The target was a DUF3859 domain-containing protein from Planctomycetota: MAKRKRDIRIRTYGIYTKWDSDSKNLPKVAEITTSVRAVVDVEFGFVASIRGAKNERLEYRIDHPGILDAEGNRRPPFDGVVYVKTNDWNFYLGDTIWEPIADKLGPWHMSIRLGGEVVAEKTFQLYNHESLPG

The starting binder was an antibody Fv, its heavy (H:) and light (L:) chains each numbered sequentially: VH: EVQLVESGGGLVQPGGSLKLSCAASGFTFSDFFMNWVRQAPGKGLEWVARIYIKGYKYDTYYADSVKDRFTISRDDSKNTAYLQMNNLKTEDTAVYYCARGIYSEDDRDDYWGQGTLVTVSS VL: QTVVTQEPSLTVSPGGTVTLTCGSSTGASLDDTNVNWVQQKPGQAPRGLIGSTDIRFSGTPARFSGSLLGGKAALTLSGVQPEDEAEYYCLLGIGPFWVFGGGTKLTVL

Folding the sequences together gives this model.
Amino acid sequence: MAKRKRDIRIRTYGIYTKWDSDSKNLPKVAEITTSVRAVVDVEFGFVASIRGAKNERLEYRIDHPGILDAEGNRRPPFDGVVYVKTNDWNFYLGDTIWEPIADKLGPWHMSIRLGGEVVAEKTFQLYNHESLPG
Amino acid sequence: EVQLVESGGGLVQPGGSLKLSCAASGFTFSDFFMNWVRQAPGKGLEWVARIYIKGYKYDTYYADSVKDRFTISRDDSKNTAYLQMNNLKTEDTAVYYCARGIYSEDDRDDYWGQGTLVTVSS
Amino acid sequence: QTVVTQEPSLTVSPGGTVTLTCGSSTGASLDDTNVNWVQQKPGQAPRGLIGSTDIRFSGTPARFSGSLLGGKAALTLSGVQPEDEAEYYCLLGIGPFWVFGGGTKLTVL
Repeated sequence: MAKRKRDIRIRTYGIYTKWDSDSKNLPKVAEITTSVRAVVDVEFGFVASIRGAKNERLEYRIDHPGILDAEGNRRPPFDGVVYVKTNDWNFYLGDTIWEPIADKLGPWHMSIRLGGEVVAEKTFQLYNHESLPG
Repeated sequence: EVQLVESGGGLVQPGGSLKLSCAASGFTFSDFFMNWVRQAPGKGLEWVARIYIKGYKYDTYYADSVKDRFTISRDDSKNTAYLQMNNLKTEDTAVYYCARGIYSEDDRDDYWGQGTLVTVSS
Repeated sequence: QTVVTQEPSLTVSPGGTVTLTCGSSTGASLDDTNVNWVQQKPGQAPRGLIGSTDIRFSGTPARFSGSLLGGKAALTLSGVQPEDEAEYYCLLGIGPFWVFGGGTKLTVL
């Protein structure tokens, strides 16, 4: 009898030096933190270790603080779907900061779901200048 | 092999100045935030200052005890971090260590130098 | 003004098990805080042991493990060796700041 539970853990989170979405390599973490200075081209997010879930449908979501589209309307949360490639898999969920900075300040809630269940999540606080998280 | 080597320590009178250097090798220095940590004789470790990388505009942060007297800087072309210490006080007497950014799963090498002694005494 | 609290000293017999703890003076949970553990032997520079709460540095013996315990960070030494006699600091990353605990002096008798 097969017995298997999937096992999902956040492996790293915070600020990453750079990431190429066309690359198979994971980004290199530069600092483990939930407090992120909002600077153009800063990469932040988390890497999840996903075991025992090969071929399962992974839904990801980024609930941003209020980023606007070209018409000045709040954009919906960023989301998508990928399929888990192996039974010992690492998945990076993150974003890169772009202009304007102002609408990126505040909470960014990032999450992934398997089978409708949230299996990893983290909230990042983006801040500007000398304003520090308390 | 990660290596951090501090230098520039010595004896100085209260009110004086010193500049410490931290020479780095064995890793991509420009990818890492750099920190100074000190240890007064017989005491524990105290964080002093941090400098971020170029992508973060080299932002700096300081412990309250040294703010406005100490300045951390770096030169990525020389793989070196610095600590300019002004208006030194006897309570600044310590061994000063440099340390690279916070360790993670992706980079598991040790992050401390061997230290340089600063003695502030009349 | 966060103060990080550690036991000032602990004693353990060779081969024994000891757990060092690290907590915030505010009582806040460390579940989302980046916690590192640092070893310092007499006359030596500090040495990283554990980063990101439970990730061993290269060269850290497997007898050292990091964890969370009741909202505090914990360093557990199982099968303690005489060379483990040292001072142990926890280090919290709080935003851009590093905050050290006062250190635990571990004696192996």

All structures and binding outcomes here were predictions, untested by experiment.

## Trial 1

The mutations were H:arginine 50 to histidine, H:glycine 55 to phenylalanine and H:serine 104 to methionine. On the target, whose residues carry no prefix, H:Arg50 had formed a salt bridge with Glu31, H:Gly55 had grazed Val39 and Val42, and H:Ser104 had rested against Ile32.

Predicted binding was essentially unchanged, so the start remained the running best. The pose shifted: H:His50 only brushed Glu31, H:Phe55 met Thr17 and H:Met104 met Lys28. New contacts may have offset the lost salt bridge.

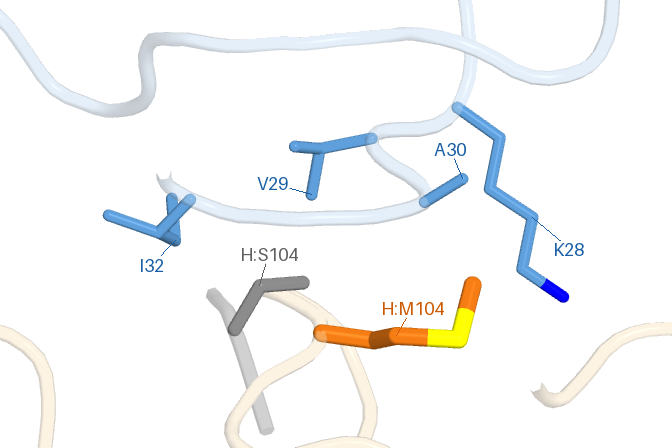
H:serine 104 (gray) to methionine (orange), with target Lys28, Val29, Ala30 and Ile32 (blue). Here and below, any dashes link polar atoms that lie close in one sampled model; the text counts only contacts that most of the models share.

## Trial 2

This trial combined H:phenylalanine 33 to leucine, H:tyrosine 56 to leucine and H:arginine 108 to lysine. H:Phe33 had lain against Glu31, and H:Tyr56 against Ile15, Arg37 and Val42; H:Arg108 had no stable contact.

The variant was predicted to bind better and became the running best. H:Leu33 kept Glu31 and H:Leu56 kept Ile15 and Val42, while H:Tyr52 gained Glu31 and H:Lys57 gained Val39. Smaller side chains perhaps let their neighbors approach, though no mutation was tested alone.

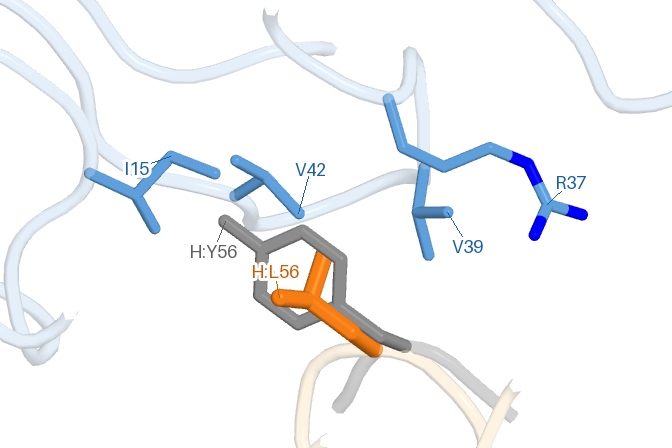
H:tyrosine 56 to leucine, with target Ile15, Arg37, Val39 and Val42.

## Trial 3

Mutating H:leucine 56 to glutamine altered the residue lying against Ile15 and Val42.

This design was predicted to bind worse, and leucine stayed. Glutamine held only Ile15, probably because its polar amide suited the hydrophobic patch poorly.

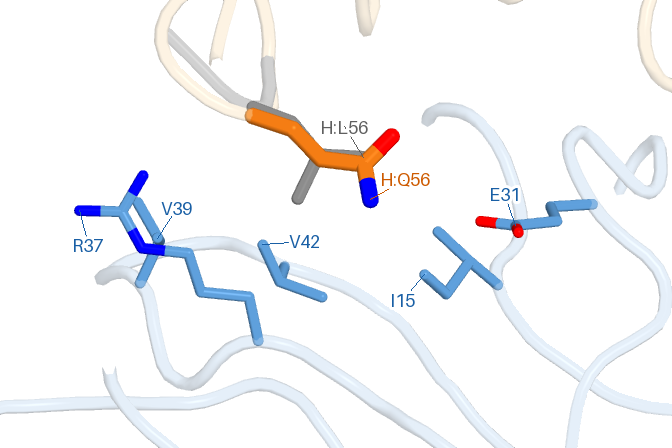
H:leucine 56 to glutamine, near target Ile15 and Val42.

## Trial 4

Next came H:glutamate 105 to arginine, L:serine 52 to glycine and L:proline 96 to valine. H:Glu105 had leaned on Arg11, L:Ser52 had skimmed Ile32, and L:Pro96 had brushed Tyr127 and Leu132.

Predicted to bind far worse, the variant was dropped. It could not be placed reliably on the target. Repulsion between H:Arg105 and Arg11 was one possible cause.

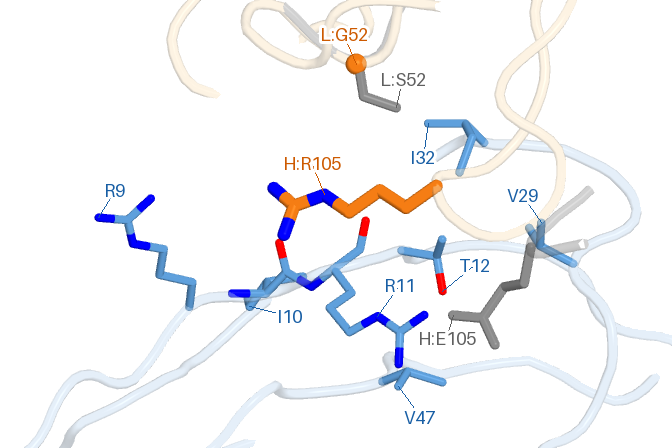
H:glutamate 105 to arginine and L:serine 52 to glycine, overlaid on the earlier pose near target Arg9, Arg11 and Ile32.

## Trial 5

H:tyrosine 103 to phenylalanine was paired with the reversion of H:lysine 108 to arginine. H:Tyr103 had lightly touched Val29 and Ile32, while H:Lys108 had no lasting contact.

The pair was predicted to bind better and was carried forward. H:Phe103 only grazed Ile32 and H:Arg108 found no steady partner, so the contacts did not explain the gain.

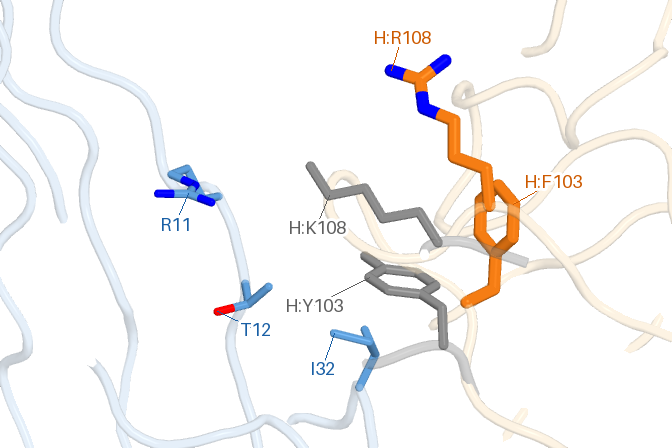
H:tyrosine 103 to phenylalanine and H:lysine 108 to arginine, with target Arg11, Thr12 and Ile32.

## Trial 6

The lone mutation, H:leucine 33 to arginine, replaced a side chain resting on Glu31.

The prediction was for far worse binding, and leucine was retained. No dependable pose emerged. Although arginine might seem a natural partner for glutamate, H:Arg50 already paired with Glu31, and a second long, positive side chain may have crowded the site.

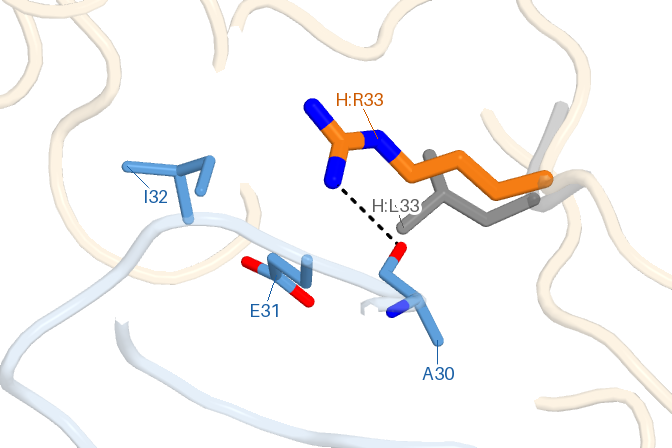
H:leucine 33 to arginine, with target Ala30, Glu31 and Ile32.

## Trial 7

H:arginine 50 to asparagine came with L:proline 96 to glutamate. The arginine had bridged to Glu31, and the proline had sat against Tyr127 and Leu132.

This variant was predicted to bind far worse and was set aside. Its placement was uncertain. Losing the charge pair, putting a carboxylate beside hydrophobic residues, or both could have been responsible.

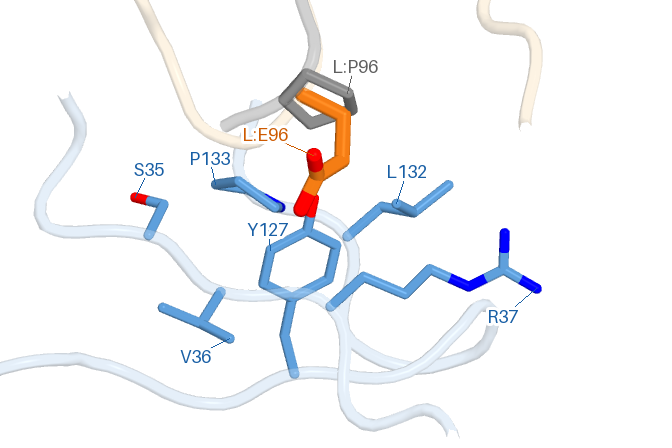
L:proline 96 to glutamate, overlaid on the earlier pose near target Tyr127 and Leu132.

## Trial 8

This trial changed H:leucine 33 to phenylalanine, H:lysine 54 to glutamate and H:isoleucine 102 to proline. H:Leu33 had contacted Glu31, H:Lys54 nothing consistently, and H:Ile102 both Val29 and Ala30.

Binding was predicted to be far worse, so the running best stood. In a shifted pose, H:Phe33 still met Glu31, H:Glu54 and H:Pro102 lacked stable contacts, and H:Ser104 lost Ile32. Proline may have distorted the third heavy-chain binding loop, but its effect was not isolated.

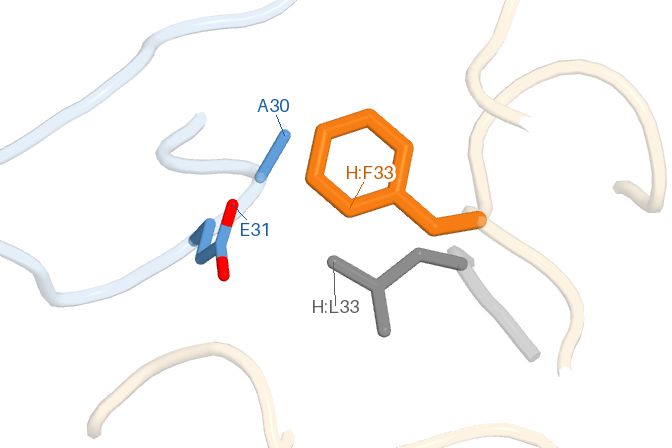
H:leucine 33 to phenylalanine, with target Ala30 and Glu31.

## Trial 9

H:leucine 56 to proline changed the side chain covering Ile15 and Val42.

The proline variant, predicted to bind far worse, was discarded. It had no trustworthy pose. Proline is nonpolar, but its short ring restricts the backbone and probably could not reproduce leucine's reach.

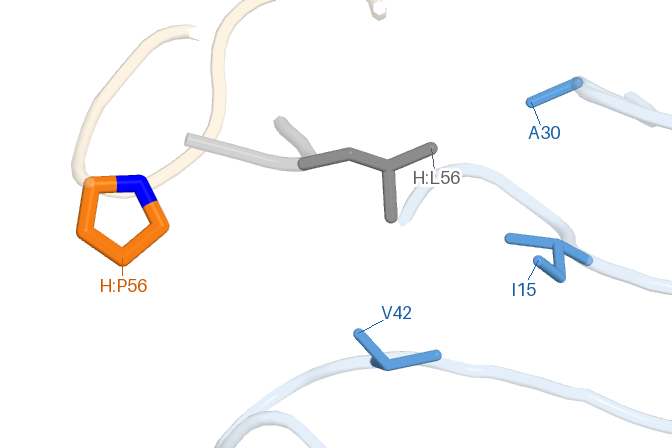
H:leucine 56 to proline, overlaid on the earlier pose near target Ile15, Ala30 and Val42.

## Trial 10

H:tyrosine 52 to aspartate replaced a residue that had both pressed against Glu31 and hydrogen-bonded to it.

With aspartate the design was predicted to bind worse, so tyrosine stayed. H:Asp52 made no lasting contact, although H:Ile102 now reached Glu31. A short, negative side chain was likely a poor partner for another carboxylate.

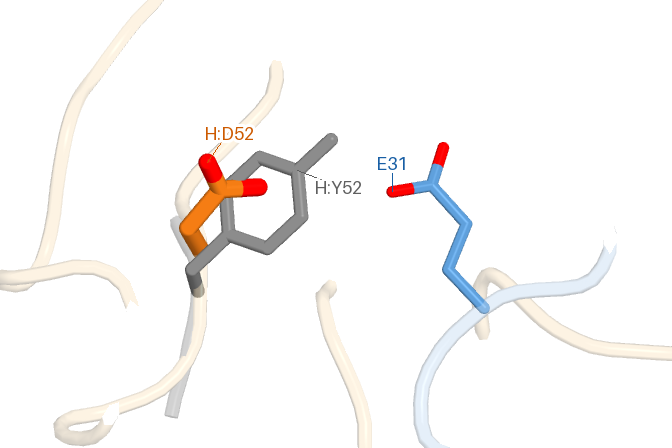
H:tyrosine 52 to aspartate, with target Glu31.

## Trial 11

The mutations were H:leucine 33 to aspartate and H:arginine 50 to serine. Both old residues had engaged Glu31, by packing and by a salt bridge respectively.

Far worse binding was predicted, and neither mutation was kept. The pose was unresolved. Removing a positive charge while adding a negative one plausibly made this site repel Glu31.

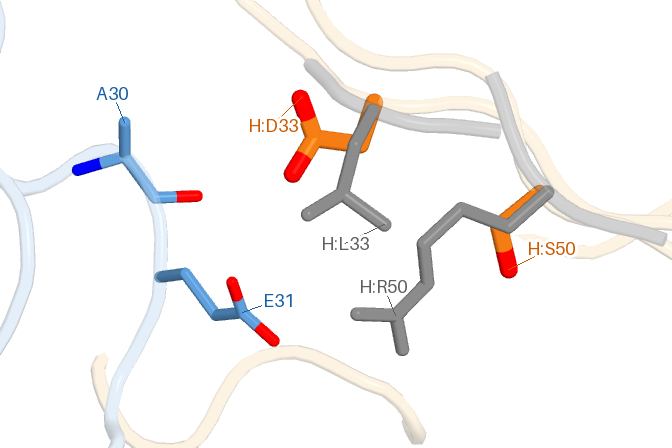
H:leucine 33 to aspartate and H:arginine 50 to serine, overlaid on the earlier pose near target Ala30 and Glu31.

## Trial 12

H:aspartate 31 to isoleucine accompanied H:aspartate 106 to arginine. The aspartates had formed salt bridges with Lys28 and Arg11 respectively.

The design was predicted to bind far worse and went no further. No convincing arrangement emerged, perhaps because both basic target residues lost their partners and Arg11 would have faced a like charge.

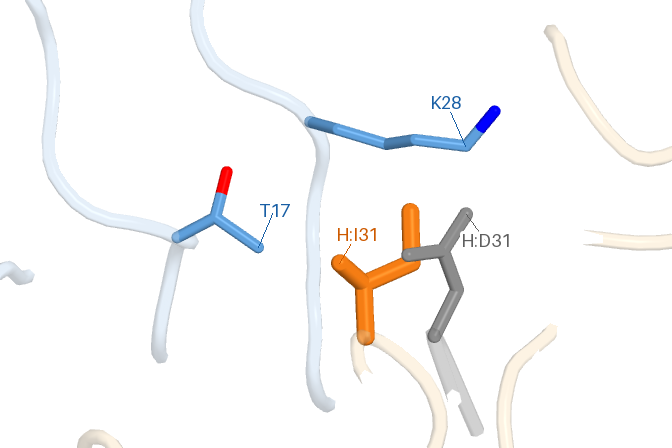
H:aspartate 31 to isoleucine, with target Thr17 and Lys28.

## Trial 13

H:glycine 55 to leucine added a side chain where there had been no steady target contact.

Predicted to bind better, this became the running best. H:Leu55 settled against Val42, H:Leu56 reached Arg37 and L:Asp32 bridged to Lys122, while H:Tyr61 lost a hydrogen bond to Arg37. The leucine probably helped by covering more of the hydrophobic patch.

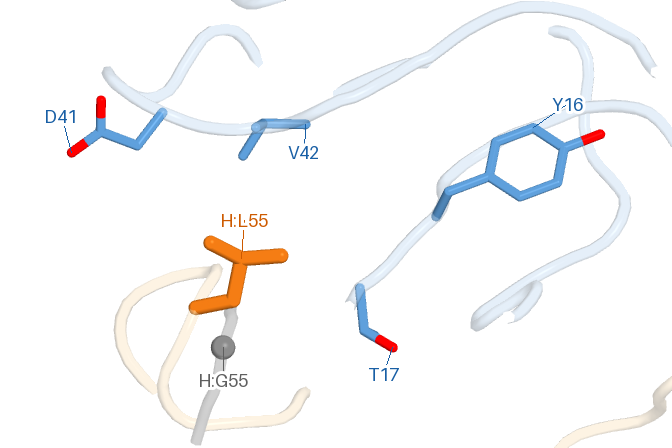
H:glycine 55 to leucine, with target Tyr16, Thr17, Asp41 and Val42.

## Trial 14

This trial changed H:phenylalanine 32 to arginine, H:aspartate 59 to histidine and H:serine 104 to phenylalanine. H:Phe32 had brushed Lys28, H:Asp59 had bridged to Arg37, and H:Ser104 had rested on Ile32.

The combination was predicted to bind worse and was not kept. H:Arg32 had no stable contact, H:His59 touched Arg37 without a salt bridge, and H:Phe104 kept Ile32. H:Asp31 also lost its bridge to Lys28, and H:Leu55 left Val42. Weaker charge pairing may have contributed.

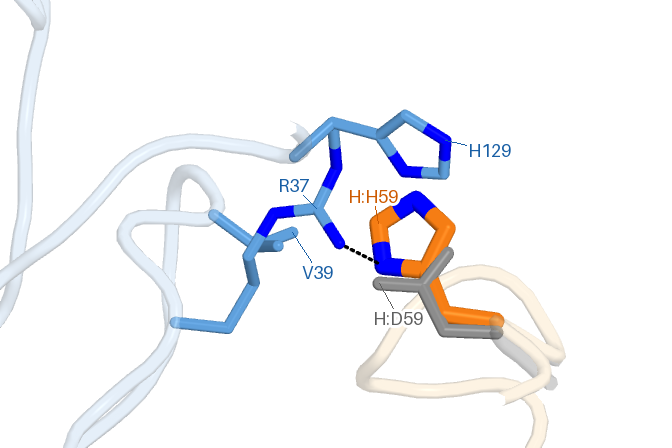
H:aspartate 59 to histidine, with target Arg37, Val39 and His129.

## Trial 15

H:leucine 55 to asparagine, H:leucine 56 to threonine and H:serine 104 to glutamate came together. Both leucines had contacted Val42, H:Leu56 also Ile15 and Arg37, and the serine Ile32.

Predicted binding was far worse, leaving the running best unchanged. The variant lacked a reliable pose, possibly because all three mutations put more polar groups against hydrophobic side chains.

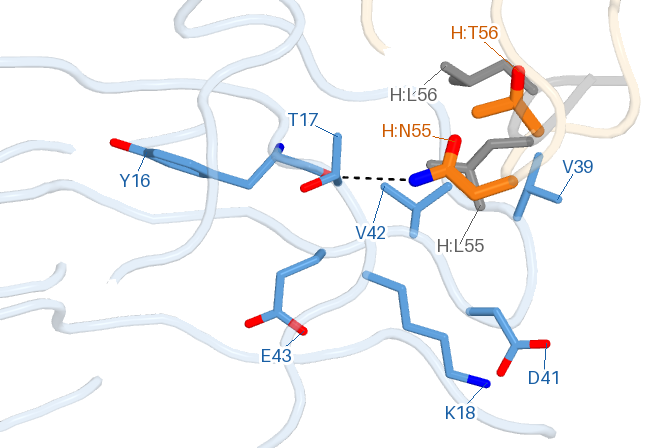
H:leucine 55 to asparagine and H:leucine 56 to threonine, near target Thr17, Val39 and Val42.

## Trial 16

The mutations were H:phenylalanine 103 to isoleucine, L:asparagine 34 to histidine and L:isoleucine 94 to phenylalanine. L:Asn34 had lain against Ile32 and hydrogen-bonded to its backbone, L:Ile94 had grazed Gly134, and H:Phe103 had no persistent contact.

This variant was predicted to bind far worse and was dropped. L:His34 still met Ile32 but lacked the hydrogen bond, H:Ile103 skimmed Ile32, and L:Phe94 had no steady partner. The missing bond may have mattered, though the contacts hardly explained so large a decline.

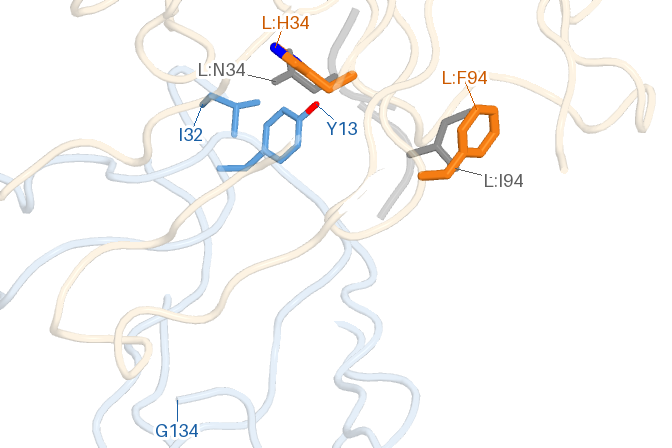
L:asparagine 34 to histidine and L:isoleucine 94 to phenylalanine, with target Tyr13, Ile32 and Gly134.

## Trial 17

L:asparagine 34 to aspartate replaced the residue hydrogen-bonded to the Ile32 backbone with an acid of similar shape.

The design was predicted to bind worse, and asparagine stayed. L:Asp34 hydrogen-bonded to Tyr13 and Thr34 instead. H:Tyr52 left Glu31 for Tyr127, and H:Leu56 lost Arg37. Lacking the amide's hydrogen-bond donor, aspartate apparently favored new contacts that did not repay those lost.

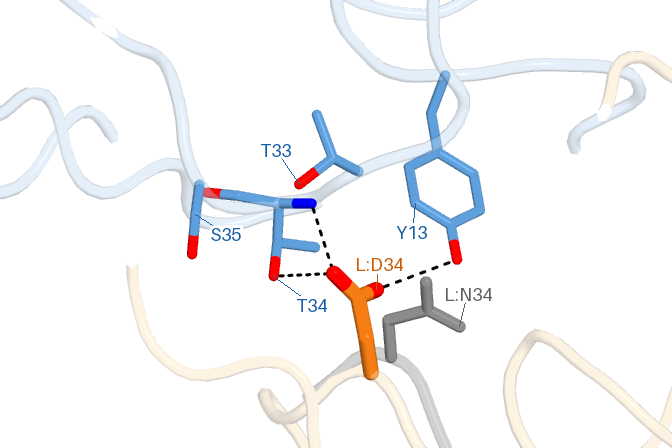
L:asparagine 34 to aspartate, with the old binder overlaid on the new pose near target Tyr13, Thr33 and Thr34.

## The overall best

The design from trial 13 finished on top and was predicted to bind far better than the start. It carried the mutations to H:Leu33, H:Leu55, H:Leu56 and H:Phe103: VH: EVQLVESGGGLVQPGGSLKLSCAASGFTFSDFLMNWVRQAPGKGLEWVARIYIKLLKYDTYYADSVKDRFTISRDDSKNTAYLQMNNLKTEDTAVYYCARGIFSEDDRDDYWGQGTLVTVSS VL: QTVVTQEPSLTVSPGGTVTLTCGSSTGASLDDTNVNWVQQKPGQAPRGLIGSTDIRFSGTPARFSGSLLGGKAALTLSGVQPEDEAEYYCLLGIGPFWVFGGGTKLTVL

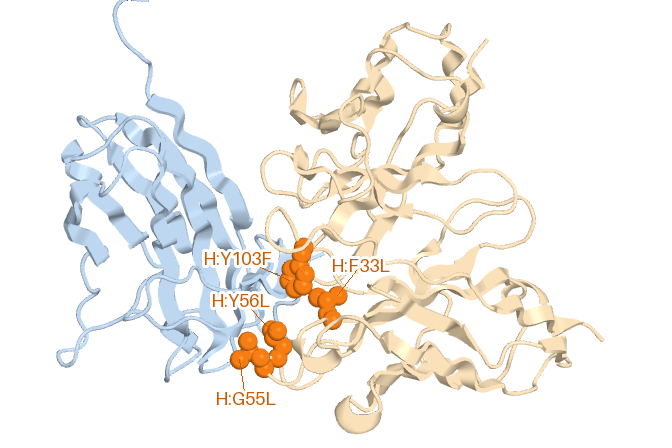
The final complex, with the target pale blue, the binder pale orange and side chains that differ from the start as orange spheres.

The predictions favored a binder that surrounded target Glu31 with nonpolar H:Leu33, positive H:Arg50 and hydrogen-bonding H:Tyr52, and covered the Ile15 and Val42 patch with aliphatic H:Leu55 and H:Leu56. At Ile32 they favored the neutral amide of L:Asn34, alongside small H:Ser104.

Acidic H:Asp31, H:Asp59, H:Glu105 and H:Asp106 paired with Lys28, Arg37, Arg9 and Arg11 respectively, and nonpolar L:Pro96 lay against Leu132 and Pro133. These positions, like H:Arg50 and H:Ser104, were only mutated in combination, so their individual importance remained uncertain.

The predictions disfavored polar residues or proline on the hydrophobic patch, acids or a second arginine beside Glu31, positive charges facing Arg11, and replacements for L:Asn34 that gave up its hydrogen bond to the Ile32 backbone.